Side-chain changes in an antibody Fv modelled against a sulfur carrier protein

The target, a bacterial molybdopterin synthase sulfur carrier subunit, has the sequence MPEVTLRLYSVLREIVGEGKIIMNVPEGSSVKELIRSLFDQYKEKFIERYGSLFKKKNMEERFLVFINNNPISSLNGFETKLKDKDKVEILEPISGG

The starting Fv has the sequence VH: EVKLLESGPGLVQPSQTLSLTCTVSGFTPRYYGDSWVRQPPGKGLEWIAAINYEGNTYYNSALKSRLSINRDTSKSQVFLKMNSLQTEDTAIYFCTRTTIQTGMSYWGPGTMVTVSS VL: DIQMTQSPPSLSASLGDKVTITCQASQDIVPLLAWYQQKPGKAPRQLIRYAHVLSLGTPSRFSGSGSGRDFSFSISNVASEDIASYYCLQEFSLSTFGAGTKLEIK

The site comprises a strand surface (Tyr9, Leu64, Phe66, Leu91), the loop from Asn69 to Pro71, helical Glu61 and Arg62, and the tail from Glu92 onward. Antibody residues are marked VH or VL and numbered sequentially along each chain. All structures and outcomes are computed, not measured. Each round modifies the best design so far and is compared with it.

Round 1 introduces proline in place of VH Gly33 and asparagine in place of VL Val30, a pair predicted to be highly detrimental to binding. Gly33 had grazed the target's tail, while Val30 lay against target Tyr9 and Phe66. The variant cannot be placed reliably, so either backbone restriction or lost hydrophobic contact could be responsible. The starting design is retained.

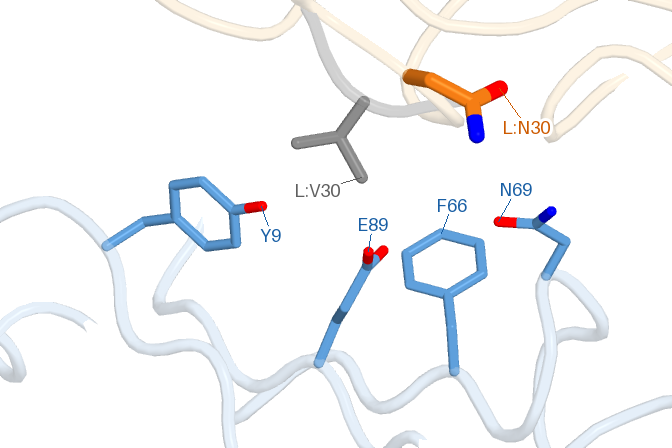
Asparagine (orange) in place of VL Val30 (gray), laid onto the earlier pose beside target Tyr9 and Phe66 (blue). These views use one predicted model apiece and draw its polar contacts as dashes; the text counts only contacts that most of the models share.

In round 2, with lysine in place of VH Glu54, predicted recognition improves. In CDR-H2, the glutamate formed a salt bridge with target Arg62 but sat near the like charge of Glu92. Lysine pairs with Glu92 and rests against target Tyr50 and Leu53, so turning repulsion into attraction probably helps. Target Arg62 also exchanges its hydrogen bond with VH Tyr53 for one with VH Tyr31. The lysine is carried forward.

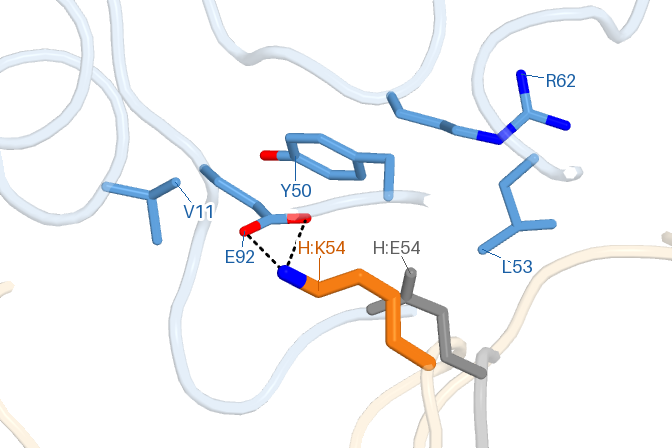
Lysine in place of VH Glu54, with target Tyr50, Leu53, Arg62 and Glu92.

The round 3 variant, with valine in place of VH Gly33 and leucine in place of VL Pro31, is modelled as a much stronger binder. Valine makes no lasting target contact, and leucine, in CDR-L1, meets target Phe66 and Asn69 as proline did. The pose shifts, with VL His52 gaining a hydrogen bond to the target's Asn69 backbone while VH Tyr31 and Tyr53 lose hydrogen bonds. Neither change can be credited alone, and both are kept.

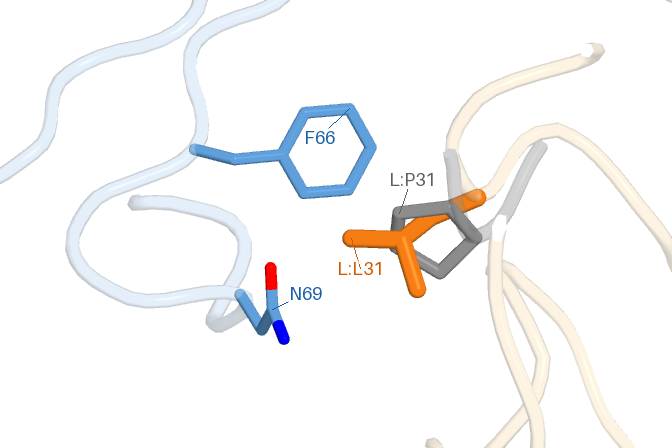
Leucine in place of VL Pro31, with target Phe66 and Asn69.

Round 4 places alanine at VL Leu31, which on this prediction would make binding much weaker. Alanine still touches target Phe66 but no longer reaches Asn69, and new contacts from VL Val30 and His52 do not compensate. A methyl group is probably too small to cover this surface. Leucine stays.

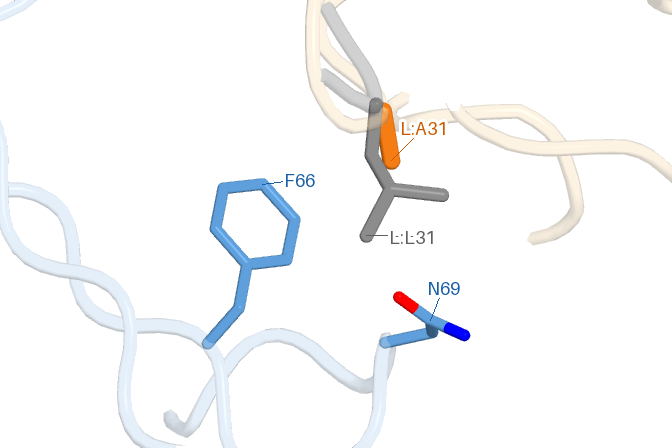
Alanine in place of VL Leu31, with target Phe66 and Asn69.

Round 5 combines asparagine in place of VH Tyr31, phenylalanine in place of VH Tyr53, tyrosine in place of VL Val30 and leucine in place of VL Phe92. There is reason to expect far weaker binding. Asn31 leaves target Glu61 and Arg62, Phe53 lacks the hydroxyl for bonding to Arg62, and Leu92 leaves Tyr9 and Leu91, although Tyr30 keeps Tyr9. The pose also moves, so the loss cannot be apportioned. The set is discarded.

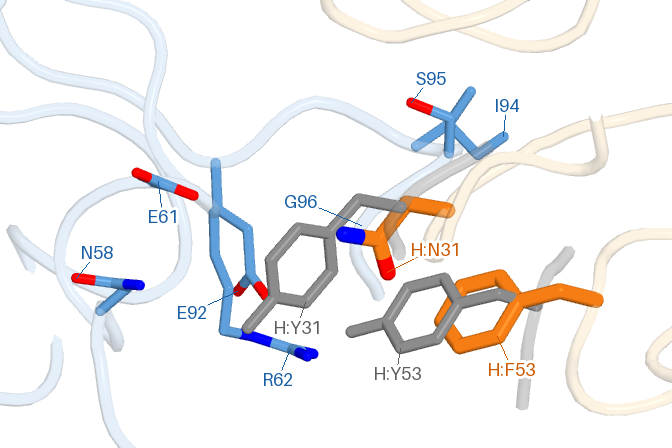
Asparagine in place of VH Tyr31 and phenylalanine in place of VH Tyr53, with target Glu61, Arg62 and the tail.

In round 6, with methionine in place of VL Leu32, computed recognition is essentially intact. Both side chains cover target Leu64, Phe66 and Leu91, suggesting that this hydrophobic patch accepts either nonpolar shape. Leucine is retained.

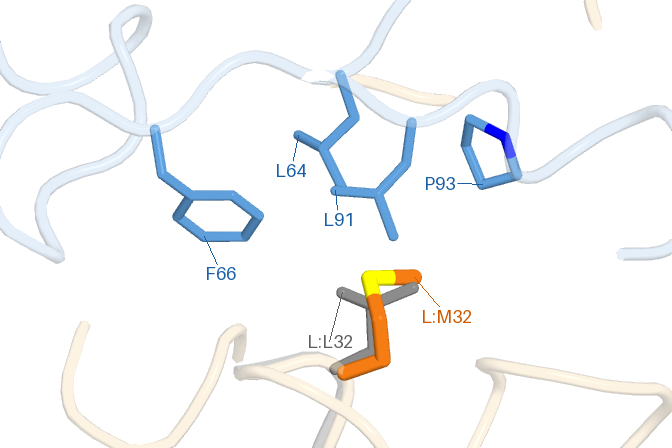
Methionine in place of VL Leu32, with target Leu64, Phe66 and Leu91.

Round 7 introduces phenylalanine in place of VH Tyr58, valine in place of VH Ile100, aspartate in place of VL Tyr50 and alanine in place of VL Val53. Together they are predicted to be strongly detrimental. The VH replacements keep their contacts, and Val100 adds target Ile94. In CDR-L2, however, Asp50 loses target Leu64 and brings charge against Phe66 and Pro71, while Ala53 hardly reaches Pro71. Poorer cover of this nonpolar surface is a plausible cause. Nothing is kept.

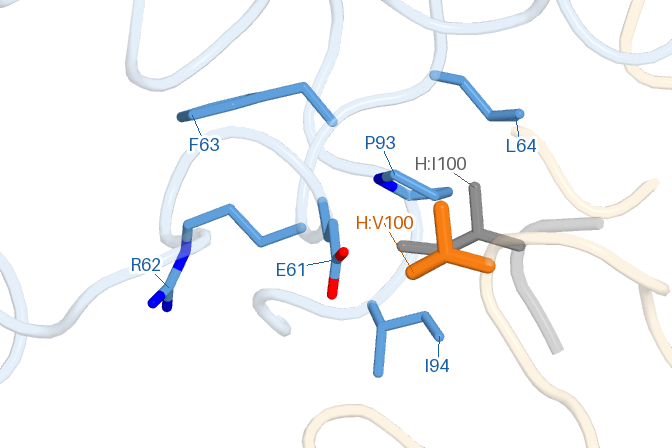
Valine in place of VH Ile100, with target Arg62, Leu64 and Ile94.

Round 8 has tryptophan in place of VH Tyr32, phenylalanine in place of VH Tyr58, leucine in place of VH Ile100 and glutamate in place of VL Tyr50. Predicted recognition is much poorer than in the best design so far. Neither VH residue at 32 engages the target, Phe58 moves from target Gly96 to Ile94 and Ser95, and Leu100 trades Arg62 and Leu64 for Pro93. Glu50 gains a hydrogen bond to target Ser73 but loses Leu64. An acid may again suit that surface poorly, though it is not tested alone. The set is dropped.

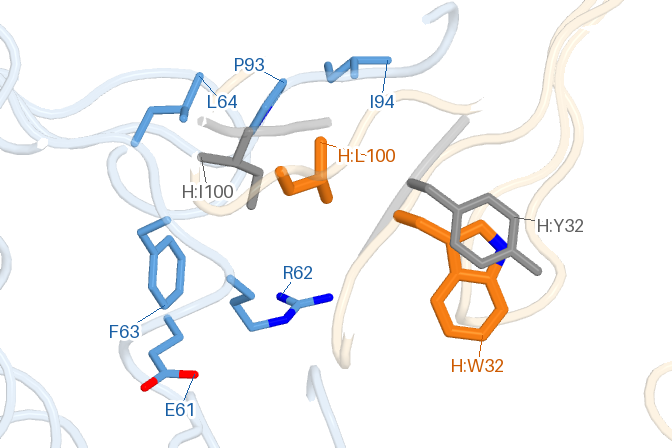
Leucine in place of VH Ile100 and tryptophan in place of VH Tyr32, with target Arg62, Leu64 and Pro93.

With glutamine in place of VL Tyr50, the round 9 variant is seemingly a weaker binder in the model. Glutamine touches the same target residues, Leu64, Phe66 and Pro71, so lost partners do not explain the result. A flat aromatic ring presumably fits them better than a flexible polar amide. Tyrosine stays.

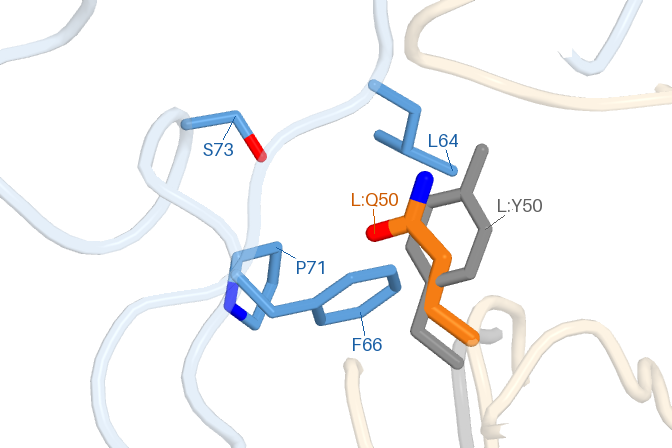
Glutamine in place of VL Tyr50, with target Leu64, Phe66 and Pro71.

Round 10 pairs leucine in place of VH Arg30 with isoleucine in place of VL Tyr50, which by this prediction would weaken binding. Arg30 only brushed target Asn58 and Glu61, whereas leucine settles against Asn58 and Arg62. Ile50 keeps target Phe66 and Pro71 but misses Leu64. Hydrophobicity alone may not replace the ring, although the VH change could also contribute. Neither is adopted.

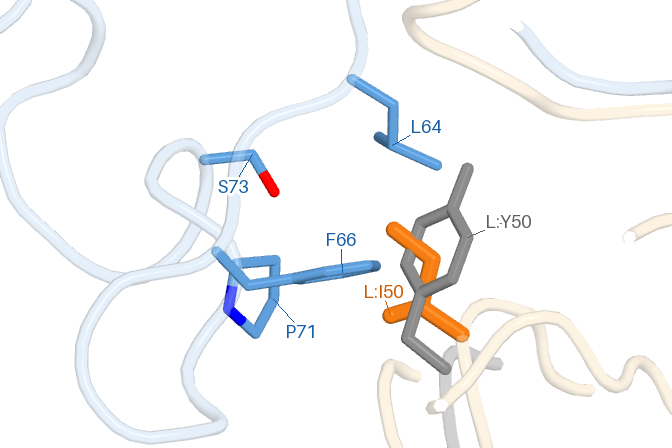
Isoleucine in place of VL Tyr50, with target Leu64, Phe66 and Pro71.

Round 11 introduces alanine in place of VH Pro29, aspartate in place of VH Thr99, leucine in place of VH Ile100 and methionine in place of VL Leu32. Binding is expected to be neither appreciably stronger nor weaker. VH positions 29 and 99 remain clear of the target, Leu100 again swaps target Arg62 and Leu64 for Pro93, and Met32 loses Leu91. Gains elsewhere, including the VH Lys54 salt bridge to target Glu92, may offset the losses. The best design so far stands.

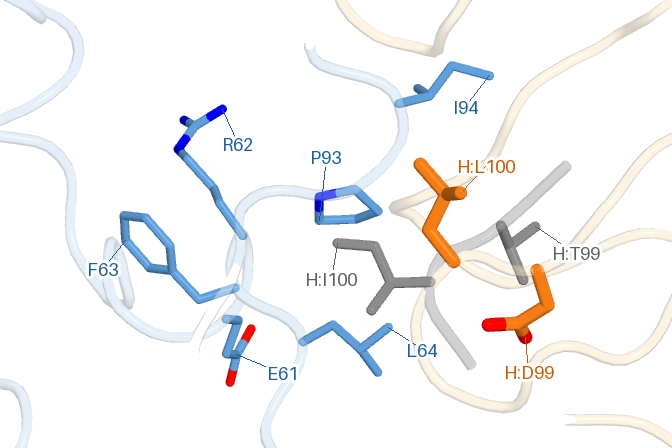
Leucine in place of VH Ile100 and aspartate in place of VH Thr99, with target Arg62, Leu64 and Pro93.

In round 12, with leucine in place of VL Phe92, modelled recognition is poorer. From CDR-L3, phenylalanine lay against target Tyr9 and Leu91, whereas leucine holds neither. The ring probably supplies the necessary reach, and its loss may account for part of round 5. Phenylalanine is retained.

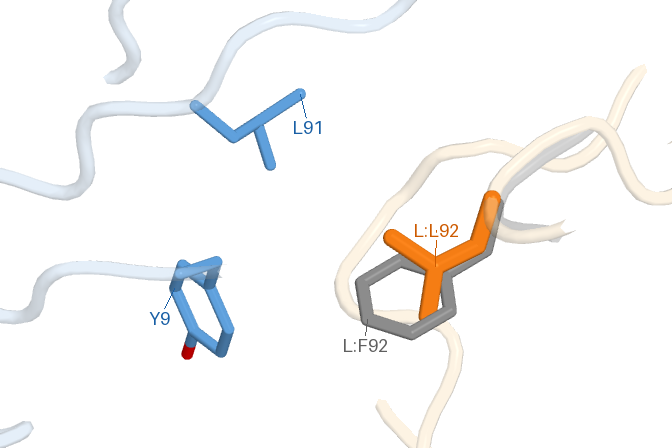
Leucine in place of VL Phe92, with target Tyr9 and Leu91.

Round 13 combines leucine in place of both VH Tyr31 and VH Ile100, serine in place of VL Glu91 and glycine in place of VL Ser93. These changes are predicted to benefit binding. VH Leu31 keeps target Glu61 but loses Arg62, while Leu100, in CDR-H3, keeps Arg62 and exchanges Leu64 for Pro93. Ser91 just reaches target Ser95, and Gly93 makes no stable contact. VH Tyr58 leaves target Gly96 to lie along Ile94 and Ser95, hydrogen bonding to the Ile94 backbone. A better seated tail may explain the gain, but no single change is isolated. All four are carried forward.

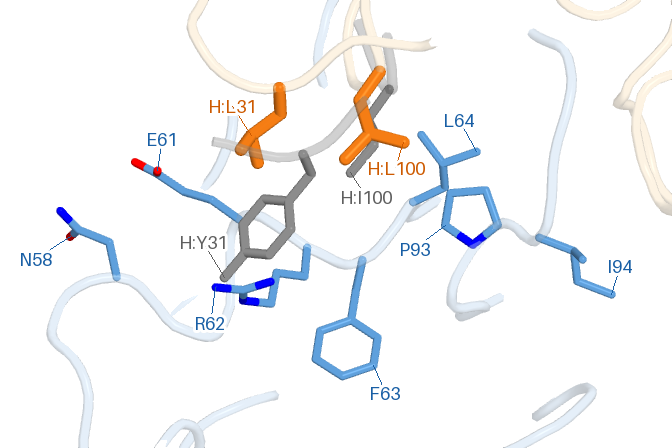
Leucine in place of VH Ile100 and of VH Tyr31, with target Glu61, Arg62, Leu64 and Pro93.

Round 14 alters VH, with tyrosine in place of Arg30, tryptophan in place of Tyr53, aspartate in place of Tyr58 and asparagine in place of Leu100. Predicted recognition falls far below that of the best design so far. Tyr30 forfeits the salt bridge that arginine now makes with target Glu61, and Trp53 loses the hydrogen bond to Arg62. Asp58 bonds to target Ser95 but releases Ile94, and polar Asn100 only skims Arg62, Pro93 and their neighbours. Any of these losses could matter, and the set is discarded.

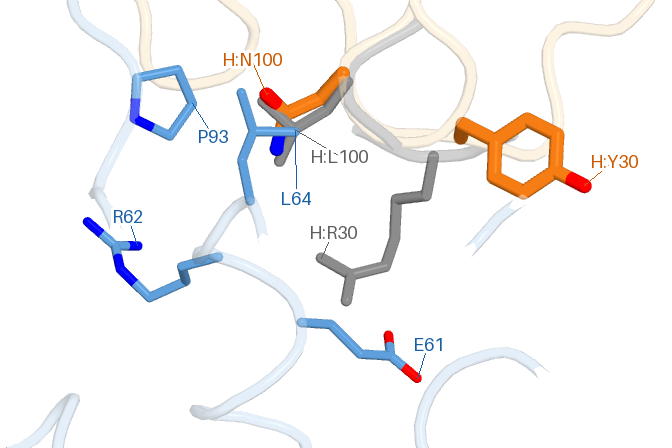
Asparagine in place of VH Leu100 and tyrosine in place of VH Arg30, with target Glu61, Arg62 and Pro93.

The round 15 variant, with serine in place of VL Asp28 and valine in place of VL Tyr50, is modelled as a far weaker binder. Serine gives up only a marginal contact with target Tyr9. Valine keeps target Phe66 and Pro71 but misses Leu64, and VH Leu100 loses Arg62. The missing ring is the likelier cause, given round 9. Neither change is kept.

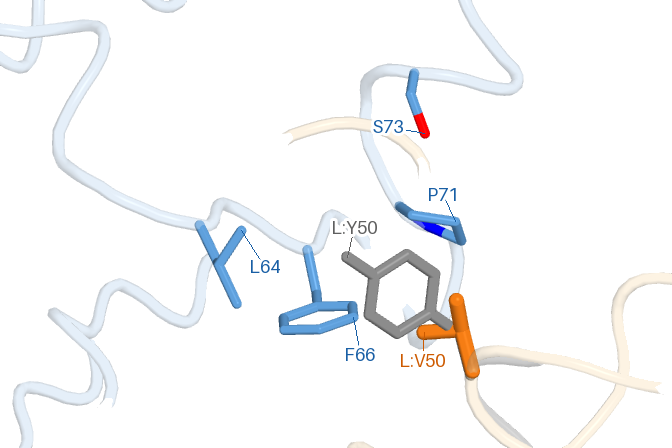
Valine in place of VL Tyr50, with target Leu64, Phe66 and Pro71.

The best design overall comes from round 13 and has a confidently modelled interface and much better predicted binding than the start. It carries the new residues VH Leu31, Val33, Lys54 and Leu100 and VL Leu31, Ser91 and Gly93, in the sequence VH: EVKLLESGPGLVQPSQTLSLTCTVSGFTPRLYVDSWVRQPPGKGLEWIAAINYKGNTYYNSALKSRLSINRDTSKSQVFLKMNSLQTEDTAIYFCTRTTLQTGMSYWGPGTMVTVSS VL: DIQMTQSPPSLSASLGDKVTITCQASQDIVLLLAWYQQKPGKAPRQLIRYAHVLSLGTPSRFSGSGSGRDFSFSISNVASEDIASYYCLQSFGLSTFGAGTKLEIK

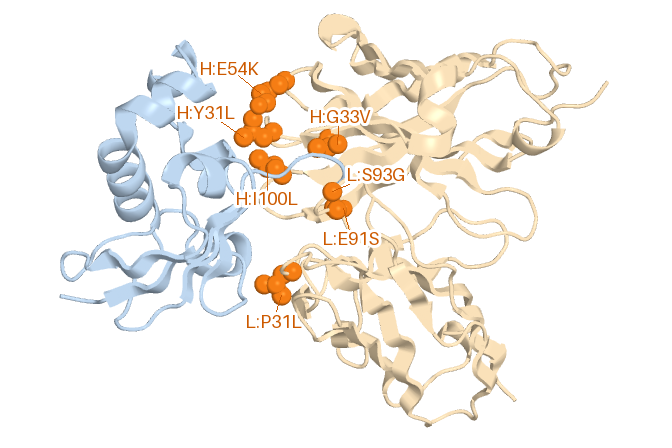
The final complex, with the target pale blue, the Fv pale orange and side chains that differ from the start as orange spheres.

The predictions favor broad nonpolar cover of the target's strand surface. Single changes support aromatic rings at VL 50, against target Leu64, Phe66 and Pro71, and at VL 92, against Tyr9. They also support leucine over alanine at VL 31, spanning Phe66 and Asn69, and either leucine or methionine at VL 32. At the charged edge, lysine is preferred to glutamate at VH 54, facing target Glu92.

Evidence from combined changes is less certain, but favors keeping VH Arg30 by target Glu61, VH Tyr53 bonded to Arg62, VH Tyr58 along Ile94 and Ser95, an aliphatic residue at VH 100, and valines at VL 30 and 53. The predictions argue chiefly against replacing the VL rings with smaller, polar or acidic side chains, shortening VL Leu31, or placing a negative charge beside target Glu92.